# A helical minibinder against a bacterial SLT domain

A tryptophan on a loop is the landmark of this site on a bacterial transglycosylase SLT domain-containing protein. Around it lie nonpolar loop residues and charged side chains from neighbouring helices.

Target sequence: MLGALLVIDAPPVHFERGQGVVTTDEEVAATRIAVGAALRAHLRDRRSALSEEETERVIEAVLRSSRRYELDPYLVTAVLIVESDARPWAESGKGAIGLMQVMPHMAEKLPISGNLATIESNVEAGCFILADNIRRLGEARGISSYFWGRRIRGVAYLQKVQRARERVRAARAG

Starting 65-residue minibinder: MDELKKDLKEIMERVRKTKDPKKRELYWEAYVELKLLSIYNPPDSEEVIEVRKRFKKKLDEVEKQ

Computed backbone of the complex, before any changes:
Amino acid sequence: MLGALLVIDAPPVHFERGQGVVTTDEEVAATRIAVGAALRAHLRDRRSALSEEETERVIEAVLRSSRRYELDPYLVTAVLIVESDARPWAESGKGAIGLMQVMPHMAEKLPISGNLATIESNVEAGCFILADNIRRLGEARGISSYFWGRRIRGVAYLQKVQRARERVRAARAG
Amino acid sequence: MDELKKDLKEIMERVRKTKDPKKRELYWEAYVELKLLSIYNPPDSEEVIEVRKRFKKKLDEVEKQ
């Protein structure tokens, strides 16, 4: 029997947001501030029609769904910005819906029911898909697969998401 | 089929034109619900016809406000 050289390394069962970091009330508040700051800066730059009430709903949806599916909230924010410019009413030419650009047929297959049109349900559906991708493929390929699906054909999407993610993270530091 | 596509197009135009976030949310929710229904049901089904009637009445009322 061959030793450790034949041990298949599997990705972690859960996603970590940082080494040694435990989610506390203080950490949650800091994350909300960073996500909010990054979203508001993006909305301002794009001259978005999103109201302040809708913006608060997006922030809370990101925080809730990222916690539920153990995703980095800065990653979720980045994907949301890249996919829709944070517009709940976005529809692509191929019929992708909302903030996270969820395809209706993907939503049908999810164990999550809800109105795909709503801020809350759309973000949750997108996070479920993203988390499932990352669990199966690892983070880099999981992010890429959100755009490419089964066959990843390039790195441009991953790079765009990671750049947006770094901008969101930087908003936390001030 | 043509009537359903026309309804979807008209609702999306309301979404794009309105400056009222509350109206926009109502129009957008109606659009998505009707679009999802149309993927999984024939356009002449009672379910689709009833939803189209309900939305037309509701959205016309909202537009008047």

The binder lays its second helix across the site, from the target's Glu54 and Arg57, past that tryptophan, Trp89, to Pro104 and Glu108. All structures and effects on binding here are computed predictions, not measurements. Each candidate is made from the running best, initially the starting design, and compared with it.

## Along the binder's second helix

The first mutation, L36V, shortens a binder leucine that rests against target Pro104. Predicted binding is enhanced, and this candidate becomes the running best. Val36 still touches Pro104, so the contacts do not explain the gain.

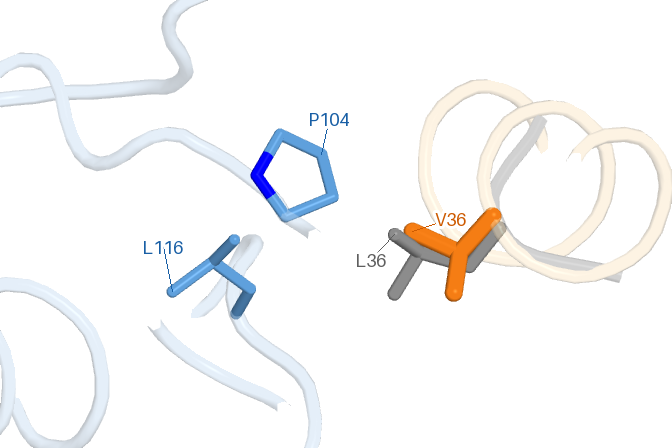
L36V near target Pro104 and Leu116, with the old side chain gray, the new one orange and target residues blue. Here and below, any dashes link polar atoms that lie close in one sampled model; a bond that most other predictions lack is treated as absent in the text.

E29M replaces a binder glutamate lying against target Ala117 with uncharged methionine. Set against the running best, the variant is predicted to bind worse and is dropped. Met29 reaches target Asn115 as well as Ala117, a reminder that added contact need not help.

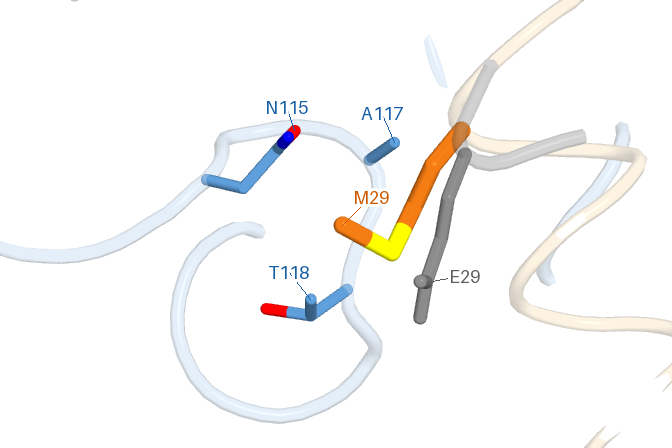
E29M beside target Asn115, Ala117 and Thr118.

Y40F removes the hydroxyl from binder Tyr40, which touches and hydrogen-bonds to target Glu108. In terms of predicted binding, this is neither a gain nor a loss, and tyrosine stays. Phe40 still leans on Glu108, suggesting that the hydrogen bond adds little.

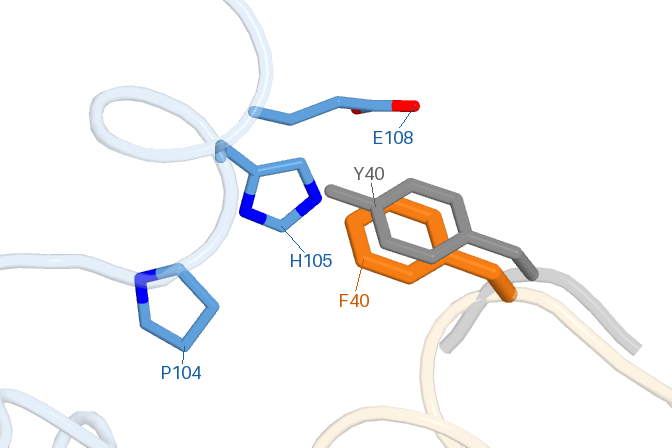
Y40F with target Pro104, His105 and Glu108.

P21T, R24F, V32S and I39W come together. On the target, binder Pro21 touches Ser51, Val32 meets Ile97, Leu116 and Ala117, and Ile39 meets Pro104. Binder Arg24 forms a salt bridge with target Glu54, hydrogen-bonds to the Ala49 backbone and lies against Trp89. Predicted binding is greatly diminished, and the candidate is discarded. It cannot be placed reliably on the target; lost charge pairing and poorer nonpolar packing are both plausible causes.

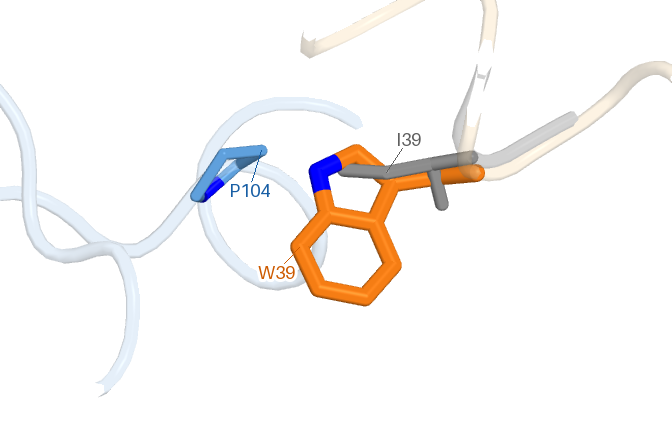
I39W near target Pro104, with the variant laid onto the earlier design's pose.

M12L, R24W, E29T and Y40H alter binder Met12, which grazes target Trp89, and the binder's partners for Glu54, Ala117 and Glu108. The variant's computed binding is judged far worse, so the running best stands. No dependable bound structure emerges. Tryptophan cannot replace arginine's charge, though that mutation is not tested separately.

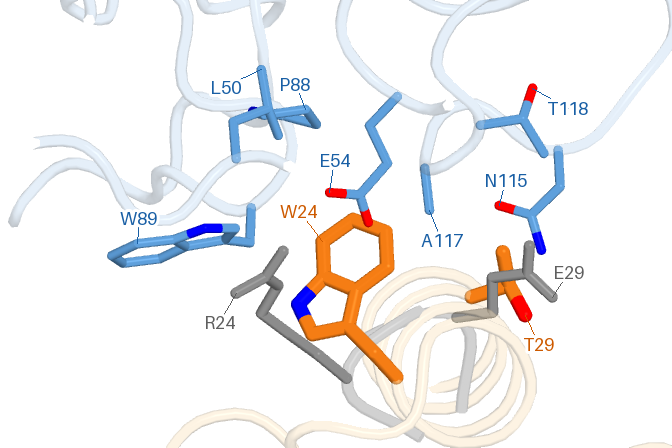
R24W and E29T with target Glu54, Trp89, Asn115 and Ala117.

E29T alone puts a short, neutral side chain in place of the binder glutamate beside target Ala117. Predicted binding is level with the running best, which is retained. Thr29 only brushes target Asn115 and Ala117, while binder Glu33 gains a hydrogen bond to Asn115. The charge at position 29 seems dispensable, and E29T alone is unlikely to explain the preceding loss.

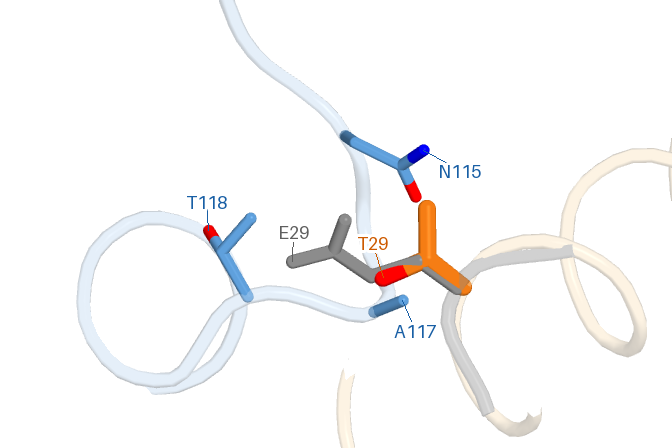
E29T beside target Asn115, Ala117 and Thr118.

Y40N trades the binder ring that lies against target Glu108 for a small amide. Predicted binding is preserved, and the mutation is not adopted. Asn40 keeps a hydrogen bond to Glu108 but loses the packing, the reverse of Y40F. Apparently either interaction can be spared.

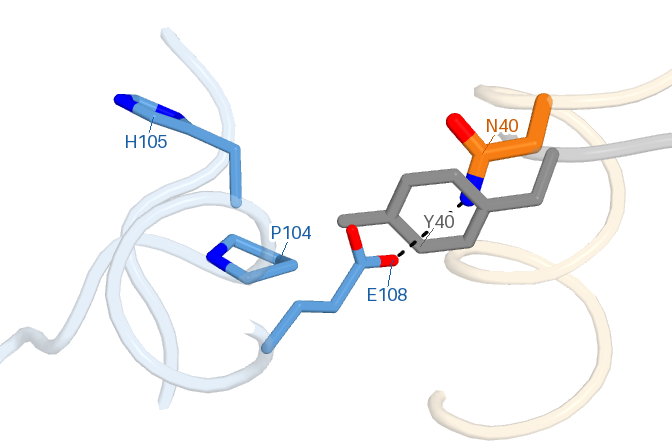
Y40N with target Pro104, His105 and Glu108.

## The Trp89 loop and its neighbours

W28F, E29M, I39V and Y40F are combined next. Binder Trp28 nestles among target Pro88, Trp89, Ala90, Ile97 and Ala117, hydrogen-bonding to the backbones of Pro88 and Ala117. Binder Glu29, Ile39 and Tyr40 touch target Ala117, Pro104 and Glu108, respectively. In terms of predicted binding, the candidate is an improvement, and all four mutations enter the running best.

Phe28 gives up the hydrogen bonds and the Ala90 contact but keeps its other partners. Met29 touches target Asn115, Ala117 and Thr118, with a backbone hydrogen bond to Asn115. Val39 and Phe40 both add target His105, and binder Lys35 exchanges its salt bridge with target Glu91 for contact with Pro104. A more nonpolar face may let the helix settle differently. No single mutation earns the credit: on their own, E29M is unfavorable and Y40F neutral, so context may matter.

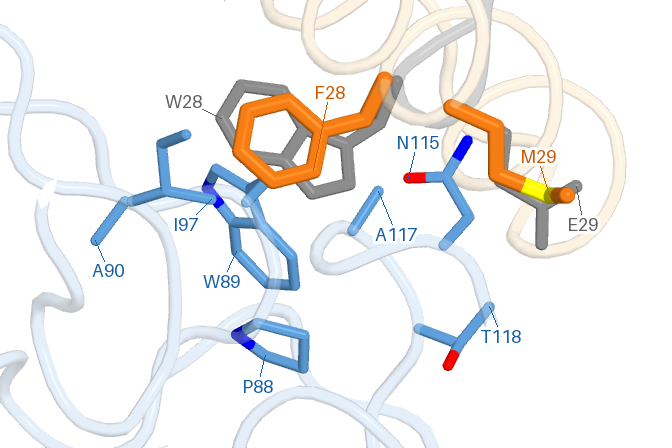
W28F and E29M among target Pro88, Trp89, Ile97, Asn115 and Ala117.

R24M, E25N, V32A and K35Y neutralize the binder's partners for target Glu54 and Arg57, shrink the valine against Ile97 and replace the lysine against Pro104. Modelled binding falls sharply, and none is kept. The binder's position becomes uncertain; losing the salt bridges is a reasonable but unproven explanation.

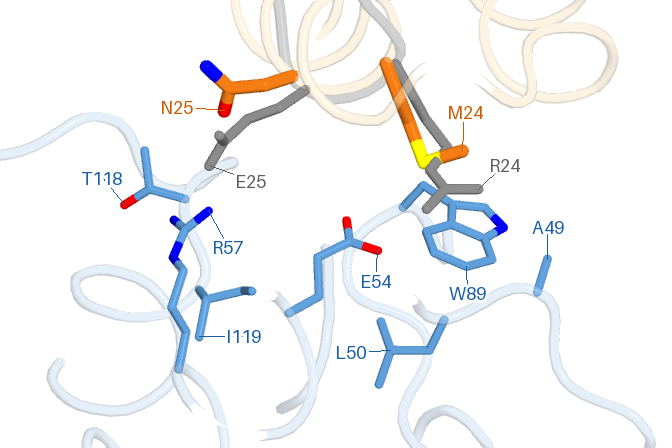
E25N and R24M near target Glu54, Arg57 and Trp89, with the variant laid onto the earlier design's pose.

V15M, R24F, F28V and V32F change three binder residues touching target Trp89, plus the valine against Ile97, Leu116 and Ala117. The variant is predicted to bind far worse and is set aside. Its contacts cannot be read reliably, but moving the ring from position 28 to 32 could leave a gap at one spot and crowd the other.

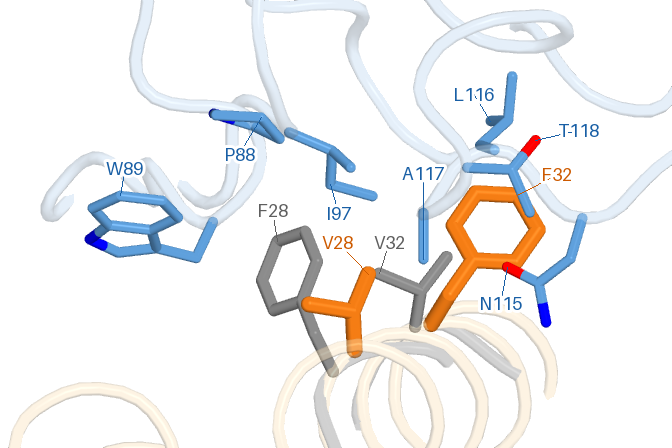
V32F and F28V near target Trp89, Ile97, Leu116 and Ala117, with the variant laid onto the earlier design's pose.

M12N makes a residue in the binder's first helix polar, where methionine only skims target Trp89 and Glu91. For predicted binding this is a step backward, and Met12 stays. Asn12 skims Glu91 alone, binder Lys35 returns to its Glu91 salt bridge, and both Lys35 and Val39 leave target Pro104. Methionine may help position the second helix despite making little direct contact.

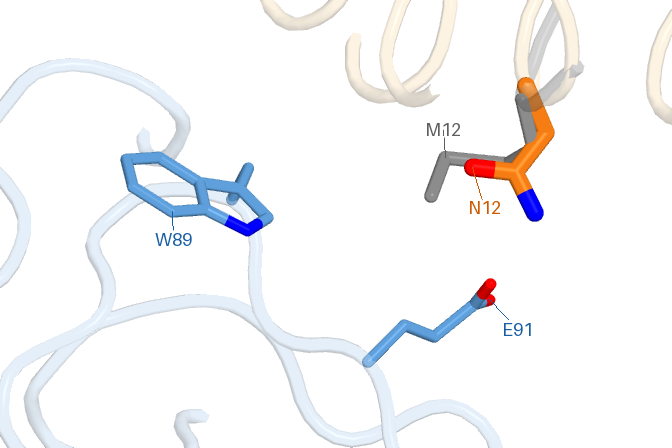
M12N beside target Trp89 and Glu91.

F28L removes the binder ring seated among target Pro88, Trp89, Ile97 and Ala117. Predicted binding is diminished, so phenylalanine remains. Leu28 keeps only Trp89 and Ala117, although binder Tyr31 now reaches Ile97. A broad aromatic side chain probably spans this patch better than leucine does.

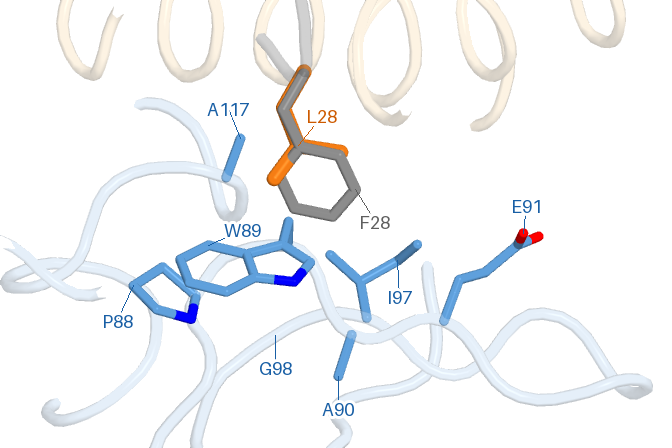
F28L among target Pro88, Trp89, Ile97 and Ala117.

## The surface around Ala117

M29I puts a branched side chain where binder methionine lies along target Asn115, Ala117 and Thr118. Compared with the running best, its computed binding is worse, and it is dropped. Ile29 keeps those neighbours but loses the backbone hydrogen bond, while binder Val32 leaves target Leu116, and binder Lys35 and Val39 leave Pro104. Since branched threonine is tolerated in the earlier design, the cost may reflect how this particular helix face sits.

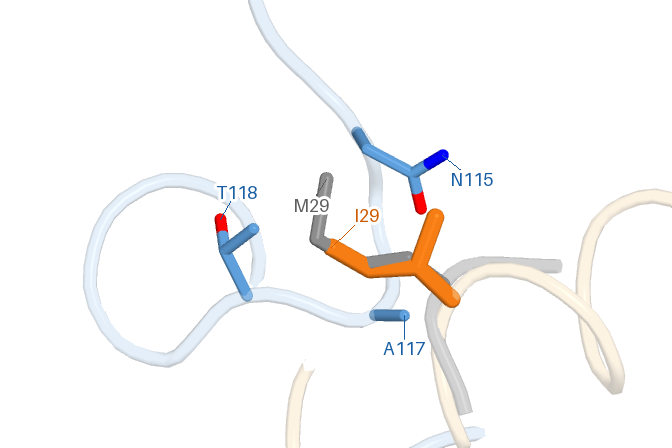
M29I beside target Asn115, Ala117 and Thr118.

V32M lengthens the binder valine tucked against target Ile97, Leu116 and Ala117. In predicted binding it is a large step backward, and valine stays. Met32 adds target Pro104 and Asn115, but binder Val39 loses Pro104 and His105. The longer side chain probably props that end of the helix away from the target.

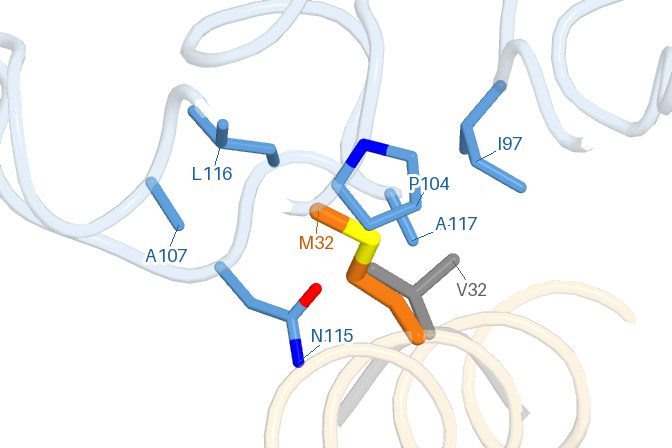
V32M among target Ile97, Pro104, Asn115, Leu116 and Ala117.

## The charged flanks and the rest of the binder

R24H, F28Y, V39I and F40H span the interface, changing the binder's partners for target Glu54, the Trp89 loop, Pro104 and Glu108, respectively. Predicted binding is greatly diminished, and the running best holds. With no trustworthy placement, the cause is unresolved, though short, mostly neutral histidine is an unlikely substitute for arginine.

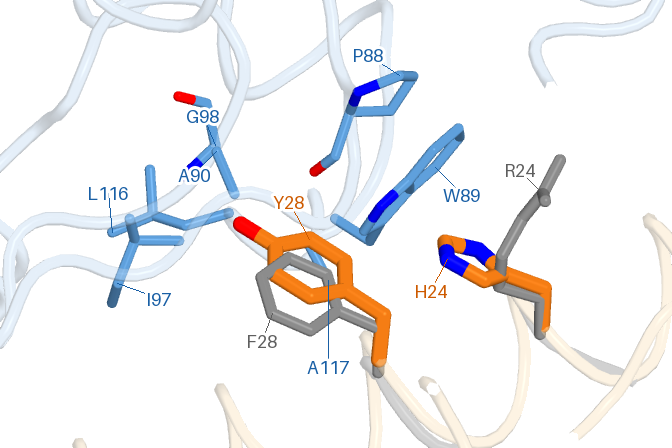
F28Y and R24H near target Pro88, Trp89, Ile97 and Ala117, with the variant laid onto the earlier design's pose.

R24K keeps the positive charge of the binder arginine that pairs with target Glu54 and rests on Trp89. The variant's computed binding is judged far worse, so arginine stays. Lys24 touches Trp89 but forms no salt bridge, and binder Phe28 loses target Pro88. Arginine's reach and flat guanidinium group probably let it serve both partners at once. This may also bear on the combinations that replace it.

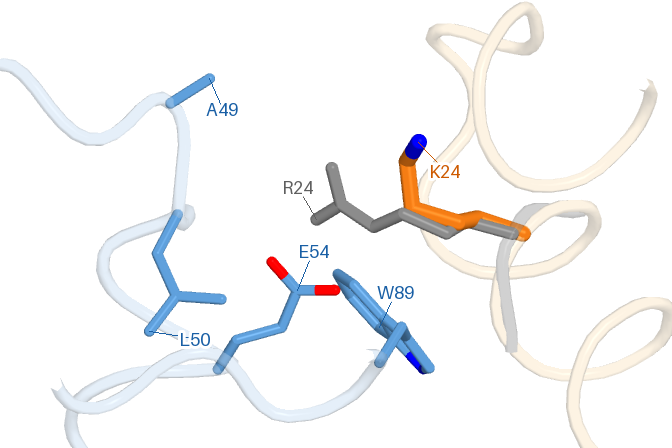
R24K with target Ala49, Leu50, Glu54 and Trp89.

E46P alters a glutamate in the binder's third helix that has no consistent contact with the target. Predicted binding neither gains nor loses, and the mutation is not carried forward. Pro46 also lacks steady contact, so any local strain from proline seems not to reach the interface.

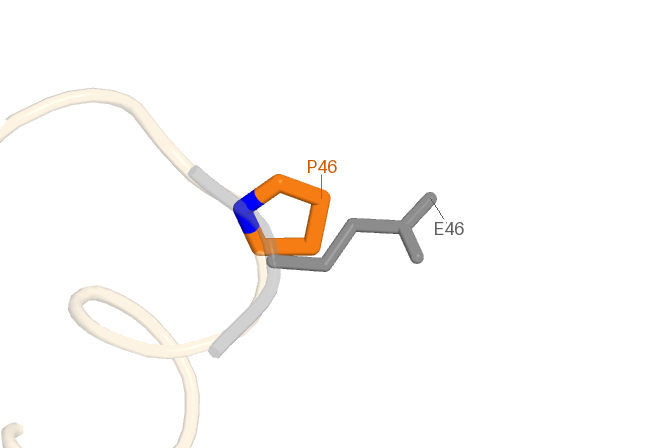
E46P, with no target residue close enough to be drawn.

E25D, F28E, Y31R and F40D shorten the binder's partner for target Arg57 and put charges in place of three rings. Those rings meet the target's Trp89 patch, Glu91 (with a hydrogen bond), and His105 and Glu108, respectively. Expected binding drops steeply, and the candidate is discarded. No reliable complex is predicted; burying Glu28 in a nonpolar patch or placing Asp40 near target Glu108 could each be costly.

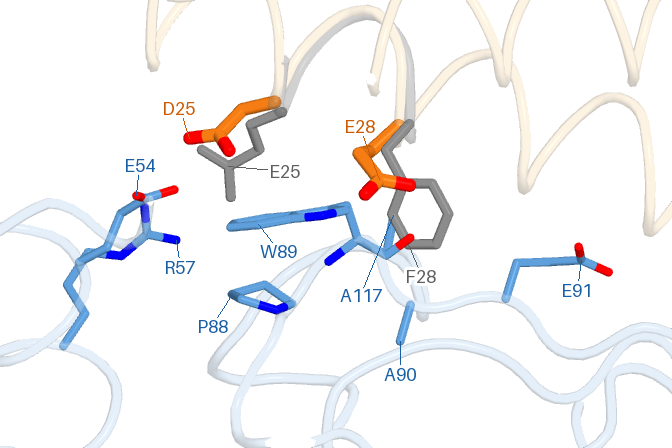
F28E and E25D near target Glu54, Arg57, Trp89 and Ala117, with the variant laid onto the earlier design's pose.

E25W, F28I, V32L and K35R replace the binder residues meeting target Arg57, Trp89, Leu116 and Pro104, respectively. Against the running best, the variant is predicted to bind far worse and is not kept. Its placement is uncertain, but losing the ring at 28 and enlarging 32 echo unfavorable single mutations.

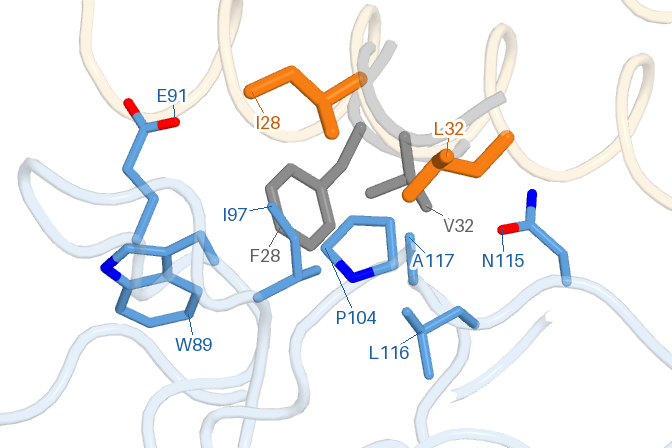
F28I and V32L among target Trp89, Ile97, Pro104, Leu116 and Ala117.

## The whole interface

The overall best design carries L36V together with W28F, E29M, I39V and Y40F. Its predicted binding is far better than the starting design's, and its interface is modelled with confidence.

Final sequence: MDELKKDLKEIMERVRKTKDPKKRELYFMAYVELKVLSVFNPPDSEEVIEVRKRFKKKLDEVEKQ

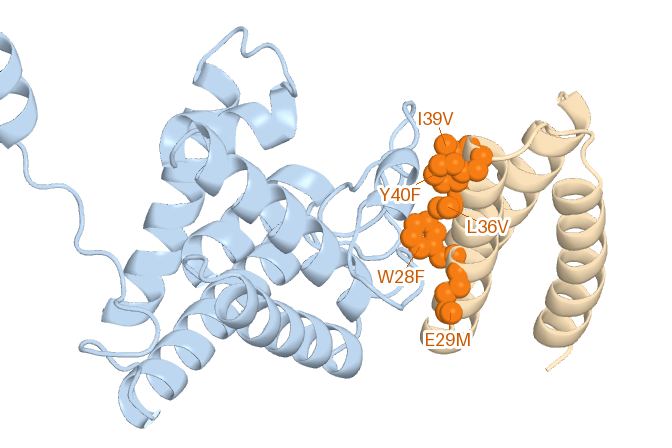
The final complex, with the target pale blue, the binder pale orange and side chains that differ from the start as orange spheres.

The predictions favor a helix anchored by binder positions 24, 28 and 32. They call for arginine at 24 to span target Glu54 and Trp89, an aromatic ring at 28 to cover the patch from Pro88 to Ala117, and compact valine at 32 against Ile97 and Leu116. Valine is also preferred to leucine at binder position 36, where it ends up against target Pro104 and Ala107.

Supporting these, binder Met12 is favored over asparagine, and Met29 over isoleucine in the final setting. Binder Val15, Glu25, Tyr31, Lys35 and Val39 complete the contact face, though none is tested alone, and position 40 appears tolerant of several uncharged side chains. The predictions argue against replacing Arg24, even with lysine, removing the ring at 28, or adding bulk at 32, where extra local contact can come at the expense of the fit farther along the helix.